Student: Ribosomal protein eS24 from Thermococcus sibiricus presents a surface where exposed tyrosines and aliphatic patches lie among charges of both signs. How can an antibody Fv cover the greasy parts while satisfying the polar groups between them?

The target is: MEIRVIDTKENKLLGRKEIYFEVIHEGEPTPSRADVKGKLVAMLDLNPEATVVQYIRSYFGSHVSEGYAKAYESKERMLYIEPEYVLRREGIIQEQEE

The starting design is: VH: QVQLQESGPGLVKPSETLSLTCTVSGFSASSGIVHWVRQAPGKGLEWLGVIVNNGNTGYNTPFTSRLTISVDTSKNQFSLKLSSVTAADTAVYYCARGDDSPLEHWGQGTLVTVSS VL: EIVLTQSPDFQSVTPKEKVTITCRASQSIFSQVHWYQQKPDQSPKLLIKHGYTLASGIPSRFSGSGSGTDFTLTINSLEAEDAATYYCQQTYDEVLTFGQGTKLEIK

Folding the sequences together gives this model.
Amino acid sequence: MEIRVIDTKENKLLGRKEIYFEVIHEGEPTPSRADVKGKLVAMLDLNPEATVVQYIRSYFGSHVSEGYAKAYESKERMLYIEPEYVLRREGIIQEQEE
Amino acid sequence: QVQLQESGPGLVKPSETLSLTCTVSGFSASSGIVHWVRQAPGKGLEWLGVIVNNGNTGYNTPFTSRLTISVDTSKNQFSLKLSSVTAADTAVYYCARGDDSPLEHWGQGTLVTVSS
Amino acid sequence: EIVLTQSPDFQSVTPKEKVTITCRASQSIFSQVHWYQQKPDQSPKLLIKHGYTLASGIPSRFSGSGSGTDFTLTINSLEAEDAATYYCQQTYDEVLTFGQGTKLEIK
């Protein structure tokens, strides 16, 4: 898969970077949020413990997906803003087995 | 449950300062993200501004010179002050909260009338 | 400032019909659009987040679509309780804005 960053905005009020991107995944299943996050973190030198991928969805066909990610200035800031279900989905806080 | 409730005087004289309080319950003191929105009678929604848990604020452009949003975390209260009001400031005022900008929880609103 | 223009301003609709409301942004906002329902004398209620995600407790007859500048709220089988005013909102810019509203009345 290939990731194309379309725009990055700084939100000083919320203490985060807001990252708009596309995922090109011709001939393959839609990539996981974890794989996309790993590439974004590496590409943009982000803190993986303070970064979440909000959504990845289809865009202009089945082989290109639209994505939105948020990279916070700190894990503490992210924990204040993000809903718990997003944090669990991203593996930032522990999933409960029960 | 998250609850927000606006309170303040229902009548304010022109040129004076409109002052409202939003009392909150059901969410942790670690999340102080509260928005203020108003709605003139028969009109649409107008975003006024936001305050986050560190006290930082963002204001809608027309209000930057007249609007102050603040928080008193010890009282679980948010405040709105709008100075130099006119009849155009007559509206229902809402405080609202959301996890990530969309406004998931709203107060019931309080009508403020600006009249002599 | 990002201006959101809704269409139509007003629509008289029949129960069980499919209803669409559009929201056009003055610049690309990707999928940073949200939809609210407001019944008379009530506070607004969040329906749709980020263009297409249903808010908690919202019936599946509501859906959202679009990206970039053109967005649609759809009610697939209108019910009488859906008579309300609907607003789109953008959160792409730090200065948040709402559309002017679309009022739906039951015929």
């Amino acid at each position: 898969m290939e990731i194309r960053v379309i725009d990055t905005k700084e939100n000083k009020l919320l203490g985060r970077k807001e990252i708009y991107f596309e995922v090109i995944h011709e001939g393959e299943p839609t990539p996981s949020r974890a794989d996309v996050k790993g590439k974004l973190v590496a590409m943009l030198d982000l803190n993986p413990e303070a970064t979440v991928v909000q959504y990845i969805r289809s865009y202009f066909g089945s082989h290109v997906s639209e994505g939105y990610a948020k990279a916070y200035e700190s894990k503490e800031r992210m924990l204040y803003i993000e809903p718990e279900y997003v944090l669990r989905r991203e593996g930032i806080i522990q999933e409960q087995e029960e | 449950q998250v609850q927000l409730q606006e309170s303040g005087p229902g009548l304010v004289k022109p040129s004076e300062t409109l002052s409202l309080t939003c009392t909150v319950s059901g969410f942790s003191a670690s999340s102080g993200i509260v928005h203020w929105v108003r709605q003139a009678p028969g009109k649409g929604l107008e975003w006024l501004g936001v305050i986050v848990n560190n006290g930082n604020t963002g204001y809608n452009t027309p209000f930057t010179s007249r609007l102050t949003i603040s928080v008193d975390t010890s009282k679980n209260q948010f405040s709105l002050k709008l100075s130099s009001v006119t009849a155009a400031d007559t509206a229902v005022y809402y405080c609202a909260r959301g996890d990530d900008s969309p406004l998931e929880h709203w107060g019931q609103g309080t009508l403020v009338t600006v009249s002599s | 400032e990002i201006v959101l223009t809704q269409s139509p301003d007003f629509q008289s609709v029949t129960p069980k019909e499919k209803v669409t409301i559009t929201c056009r942004a003055s610049q690309s906002i990707f999928s940073q659009v949200h939809w609210y329902q407001q019944k008379p004398d009530q506070s607004p209620k969040l329906l749709i987040k980020h263009g297409y995600t249903l808010a908690s407790g919202i019936p599946s007859r509501f859906s959202g679509s679009g990206s970039g500048t053109d967005f649609t709220l759809t009610i697939n089988s209108l019910e009488a309780e859906d008579a309300a005013t609907y607003y789109c909102q953008q959160t792409y810019d730090e200065v948040l804005t709402f559309g002017q509203g679309t009022k739906l009345e039951i015929k």

Tutor: We can compare candidates with the working design, the best one so far. All structures and binding changes here are computed predictions, not laboratory measurements. Numbering is sequential along each chain. Binder residues carry a VH or VL label, and unlabelled residues belong to the target.

Student: What does VH D99Q with VL Y52W do?

Tutor: It is expected to give a slightly stronger binder, and becomes the working design. In CDR-H3, VH Gln99 keeps the aspartate's contact with Pro83 and adds a hydrogen bond to the Ile81 backbone. In CDR-L2, VL Trp52 lies against Arg57, as the tyrosine does. Either substitution could account for the gain.

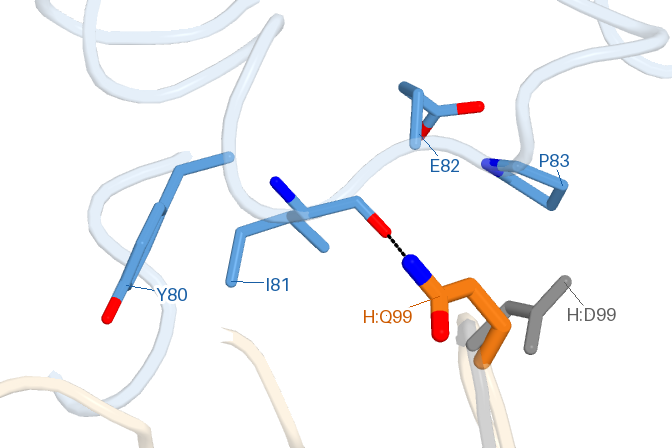
VH D99Q beside Tyr80, Ile81, Glu82 and Pro83, with the old side chain gray, the new one orange and target residues blue. Each close-up shows one of several predicted models, with close polar atoms joined by dashes; only those that persist from model to model count as bonds in the text.

Student: And VH N53G/E104D?

Tutor: Expected binding is about the same, so neither is kept. VH Gly53 gives up the asparagine's side-chain hydrogen bonds to Arg77 and Tyr80 but retains a backbone bond to Tyr80, suggesting that the side chain is dispensable. VH position 104 has no lasting contact either way.

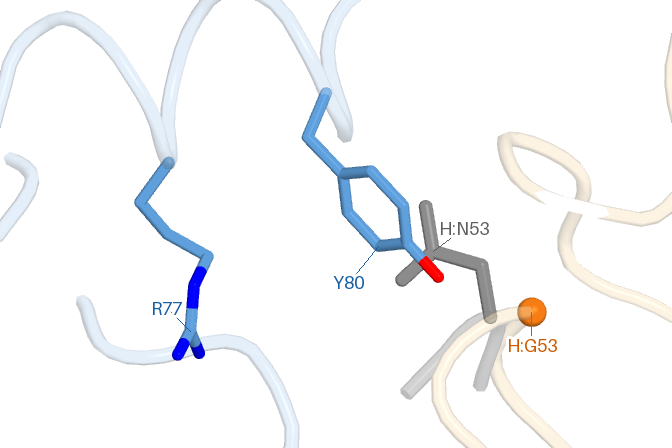
VH N53G with Arg77 and Tyr80.

Student: What about VL H50D/E94K?

Tutor: This should be a comparable binder, and the working design stays. VL Asp50 hydrogen-bonds to Gln54 where histidine rests against it, and preserves the Tyr55 and Arg57 contacts. VL Glu94 only grazes Glu10 and Asn11, and the lysine finds no steady partner.

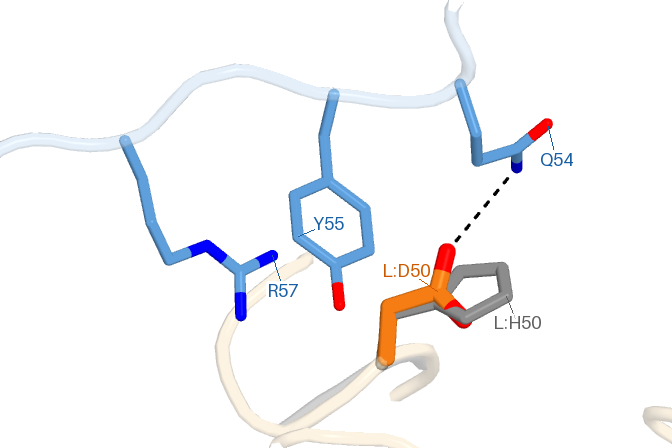
VL H50D with Gln54, Tyr55 and Arg57.

Student: How does VH Q99F with VL W52M fare?

Tutor: It is expected to be neither stronger nor weaker, and is set aside. VH Phe99 trades the Ile81 hydrogen bond for packing across Glu82 and Pro83. VL Met52 still meets Arg57, so that contact apparently needs no ring.

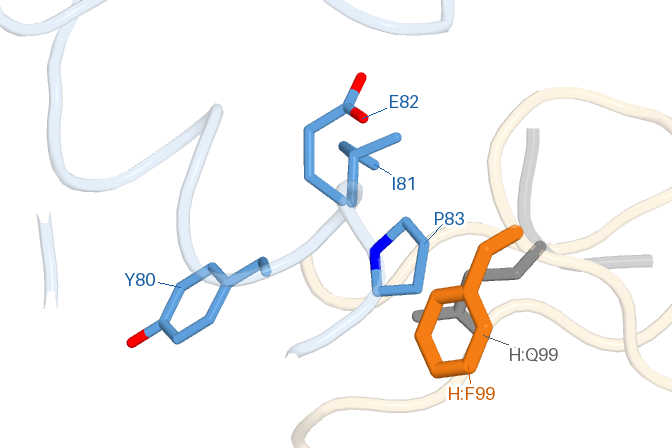
VH Q99F with Tyr80, Ile81, Glu82 and Pro83.

Student: What about VH D100W with VL H50R?

Tutor: A far weaker binder is expected. VH Asp100 normally forms salt bridges with Arg16 and Lys70, which tryptophan cannot make, while VL Arg50 would bring positive charge near Arg57. Both are plausible penalties, but the candidate has no reliable predicted placement from which to read new contacts.

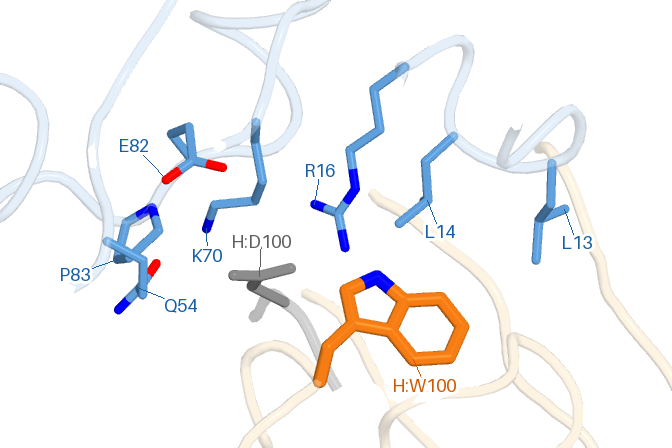
VH D100W with target residues including Arg16, Lys70 and Glu82.

Student: And VL S31A/Q32L, in CDR-L1?

Tutor: This is expected to be a slightly stronger binder, and both substitutions carry forward. VL Ala31 loses the serine's hydrogen bond to Glu66 but settles against Tyr55, bonding to it through the backbone. VL Leu32 drops the glutamine's hydrogen bond to Tyr20 while still touching Tyr20 and Tyr68. Nonpolar side chains may suit this cluster of rings.

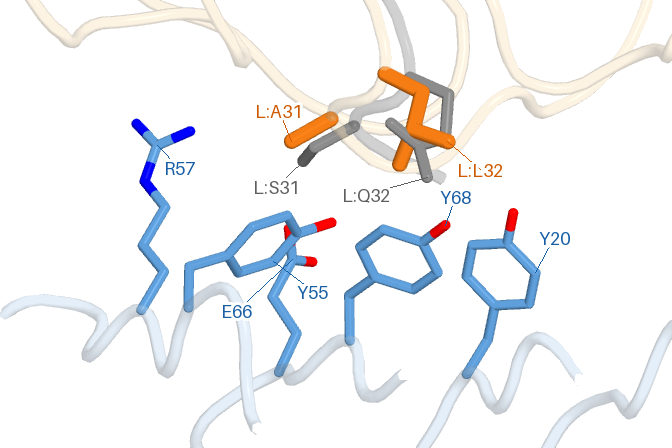
VL S31A/Q32L with Tyr20, Tyr55, Arg57, Glu66 and Tyr68.

Student: What comes of VH Q99V with VL A31E?

Tutor: The pair is expected to make a much weaker binder. VH Val99 keeps the Pro83 contact and adds Ile81. VL Glu31 gains a salt bridge with Arg57, but loses the backbone bond to Tyr55 and sits near Glu66. Repulsion there may outweigh the bridge, although the valine could share the blame.

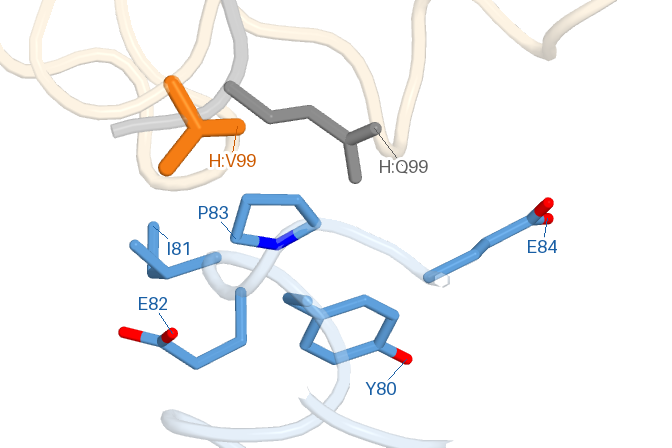
VH Q99V with the target stretch from Tyr80 to Glu84.

Student: And VH D100Y with VL A31N?

Tutor: Expect a far weaker binder, with no trustworthy pose. The bridges from VH Asp100 to Arg16 and Lys70 are again impossible, which points to a need for that carboxylate. However, VL Asn31 might also disturb the alanine's fit against Tyr55.

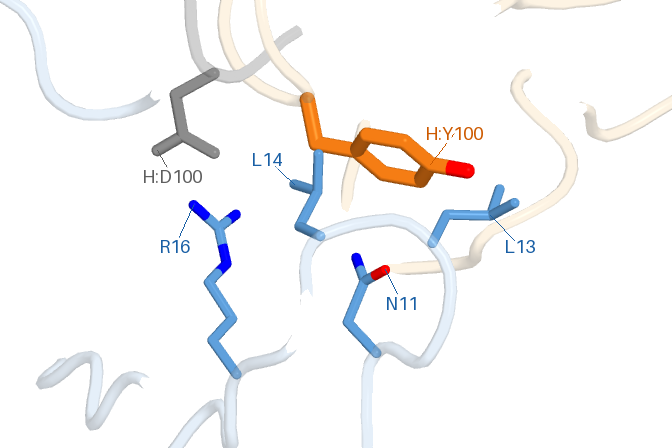
VH D100Y near Asn11, Leu13, Leu14 and Arg16, with the old binder laid onto the new pose.

Student: What does VH N56Q with VL Y92A do?

Tutor: It too is expected to be a much weaker binder. In CDR-L3, VL Tyr92 hydrogen-bonds to Asp7, lies against Lys9 and Tyr20, and makes a backbone bond to Lys9. Alanine merely brushes the latter two residues. VH Gln56 exchanges a faint Leu13 contact for a bond to Arg77. Losing the ring seems the likelier cause.

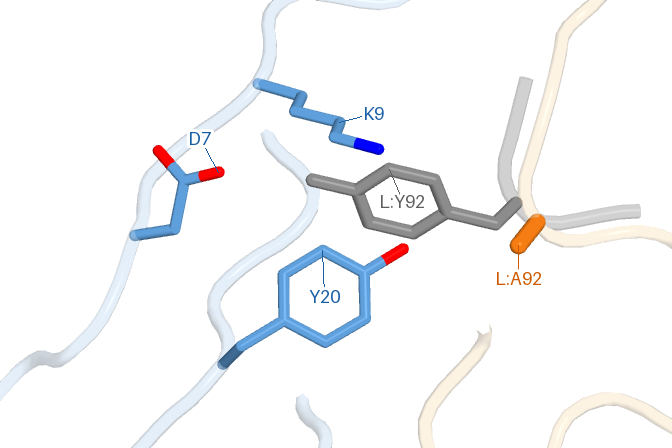
VL Y92A with Asp7, Lys9 and Tyr20.

Student: How about VH Q99E with VL E94R?

Tutor: The prediction is a far weaker binder. VH Glu99 adds a hydrogen bond to Tyr85, and VL Arg94 bridges to Glu18 but approaches the positive Lys9. The pose shifts, taking VH Ile33 off Ile81 and VH Val52 off Leu13. The new polar pairs may come at the expense of overall fit.

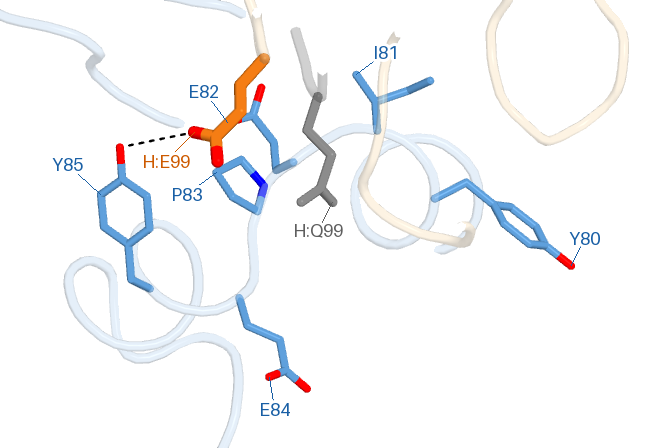
VH Q99E with the target stretch from Tyr80 to Tyr85.

Student: And VH N54E/S101E?

Tutor: A stronger binder is expected, and this becomes the working design. VH Ser101 has no steady partner, whereas glutamate reaches Pro83 and Tyr85 and hydrogen-bonds to the tyrosine. VH position 54 loses its marginal touch on Arg77. In CDR-H2, VH Val52 gains contacts with Leu14 and Tyr80, and VH Asn56 bonds to the Leu13 backbone. The longer reach of VH Glu101 is a plausible explanation, though its effect is not isolated.

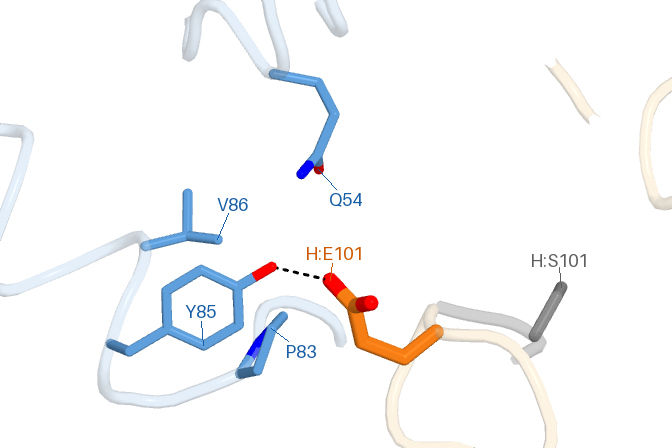
VH S101E near Gln54, Pro83, Tyr85 and Val86, with the old binder laid onto the new pose.

Student: What about VH V52L/N56G?

Tutor: Predicted binding hardly changes, so neither is adopted. VH Leu52 still covers Leu13 and Leu14, and packing against Tyr80 replaces the valine's backbone bond there. VH Gly56 forfeits the bond to Leu13. Gains and losses may cancel.

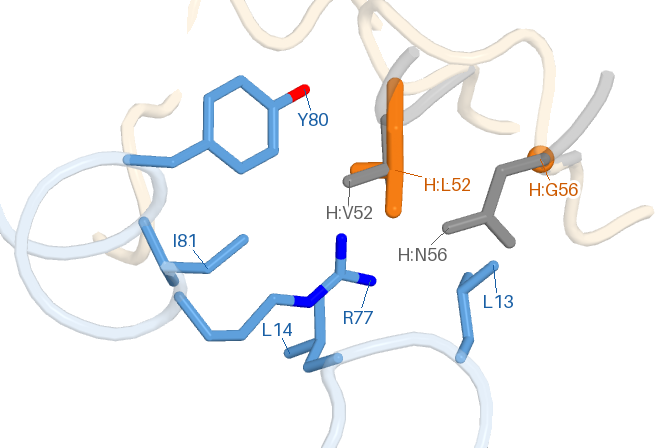
VH V52L/N56G with Leu13, Leu14, Arg77, Tyr80 and Ile81.

Student: And VH Q99W with VL W52E?

Tutor: That is expected to be a weaker binder. In the working design, VH Gln99 now bonds to the Tyr80 backbone and touches Ile81; tryptophan meets Leu14 instead. VL Glu52 forms a salt bridge with Arg57 but lacks the Tyr55 contact that VL Trp52 now makes. VL His50 also leaves Tyr55, so uncovering that ring may contribute.

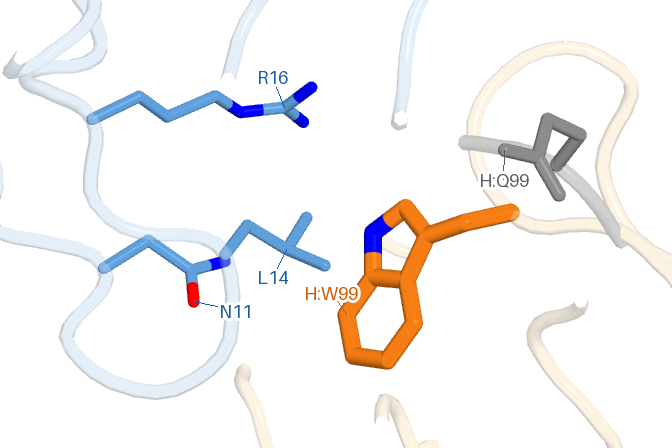
VH Q99W near Asn11, Leu14 and Arg16, with the old binder laid onto the new pose.

Student: How does VH V52L/N53G fare?

Tutor: It is expected to bind about equally well, leaving the working design unchanged. VH Leu52 again reaches Tyr80. VH Gly53 loses the hydrogen bond to Arg77, but VH Glu54 picks up a salt bridge there, perhaps compensating.

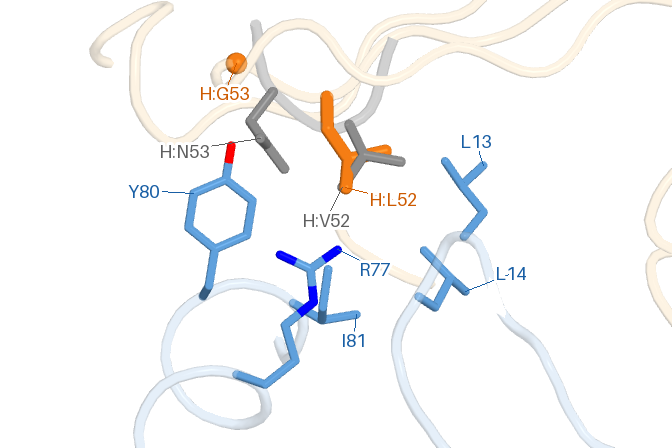
VH V52L/N53G with Leu13, Leu14, Arg77, Tyr80 and Ile81.

Student: What about VH S31T with VL W52F?

Tutor: A weaker binder is expected. VH Thr31 rests on Tyr80, which serine only skims. VL Phe52 keeps Arg57 but loses Tyr55. That loss may matter, though methionine is tolerated there in an earlier working design, and the threonine's effect cannot be separated.

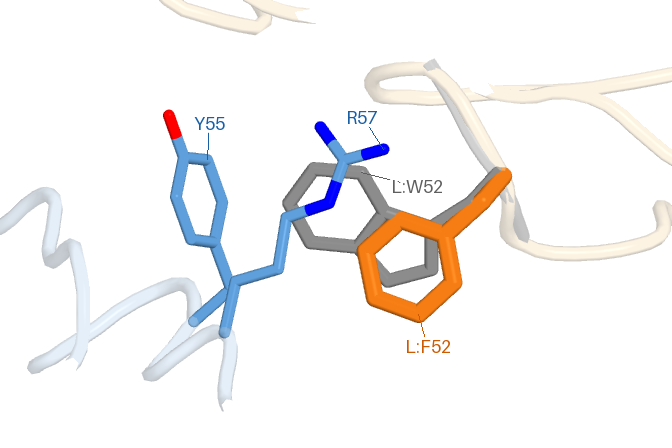
VL W52F with Tyr55 and Arg57.

Student: And VH Q99W with VL Y92M?

Tutor: This candidate is expected to be a far weaker binder. VH Trp99 abandons Tyr80 and Ile81 for Leu13 and Leu14. VL Met92 preserves the Tyr20 contact and backbone bond to Lys9, but loses the Asp7 hydrogen bond and the packing along Lys9. Hydrophobic bulk alone seems a poor substitute for tyrosine, although both substitutions may hurt.

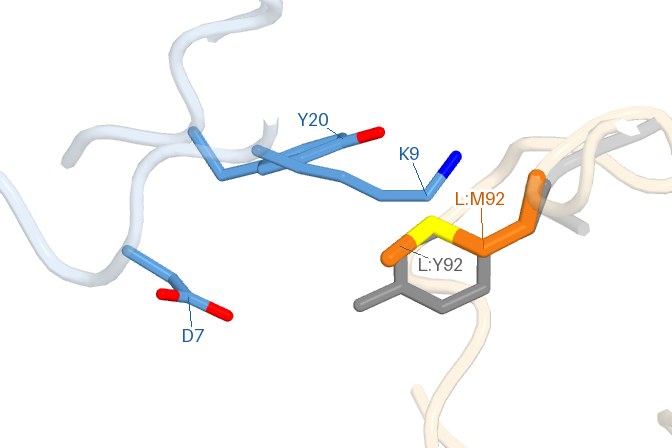
VL Y92M with Asp7, Lys9 and Tyr20.

Student: Which design comes out best overall?

Tutor: The one combining VH N54E/D99Q/S101E with VL S31A/Q32L/Y52W. It is expected to be a far stronger binder than the start, and its interface is confidently predicted.

Its sequence is: VH: QVQLQESGPGLVKPSETLSLTCTVSGFSASSGIVHWVRQAPGKGLEWLGVIVNEGNTGYNTPFTSRLTISVDTSKNQFSLKLSSVTAADTAVYYCARGQDEPLEHWGQGTLVTVSS VL: EIVLTQSPDFQSVTPKEKVTITCRASQSIFALVHWYQQKPDQSPKLLIKHGWTLASGIPSRFSGSGSGTDFTLTINSLEAEDAATYYCQQTYDEVLTFGQGTKLEIK

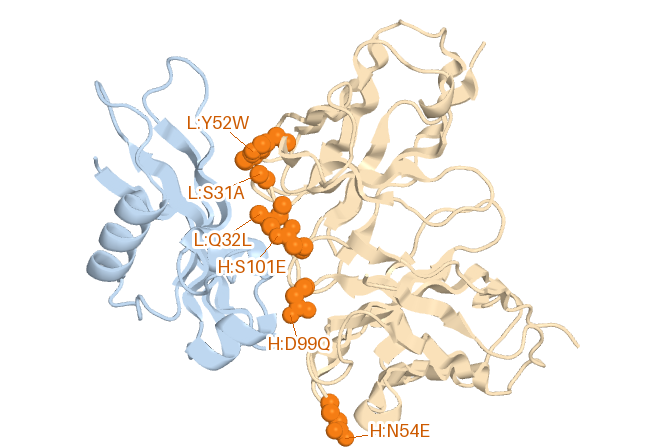
The final complex, with the target pale blue, the binder pale orange and side chains that differ from the start as orange spheres.

Student: So what does this target want from a binder?

Tutor: Because substitutions come in pairs, single-position lessons are inferences. The predictions favor a carboxylate at VH position 100 for Arg16 and Lys70, and tyrosine at VL position 92 for Asp7, Lys9 and Tyr20. They favor nonpolar cover for Tyr20, Tyr55 and Tyr68, from small VL Ala31, aliphatic VL Leu32 and broad VL Trp52. Between Tyr80 and Tyr85, they favor side chains that both pack and hydrogen-bond, such as VH Gln99 and VH Glu101. CDR-H2 looks more forgiving, with valine or leucine at VH position 52 covering Leu13 and Leu14.

They disfavor aromatics replacing VH Asp100, removal of the VL Tyr92 ring, and an acid at VL position 31 beside Glu66. Candidates with valine, glutamate or tryptophan at VH position 99 also fare poorly. A new salt bridge is no assurance of stronger predicted binding, especially when it sits near a like charge or costs existing packing.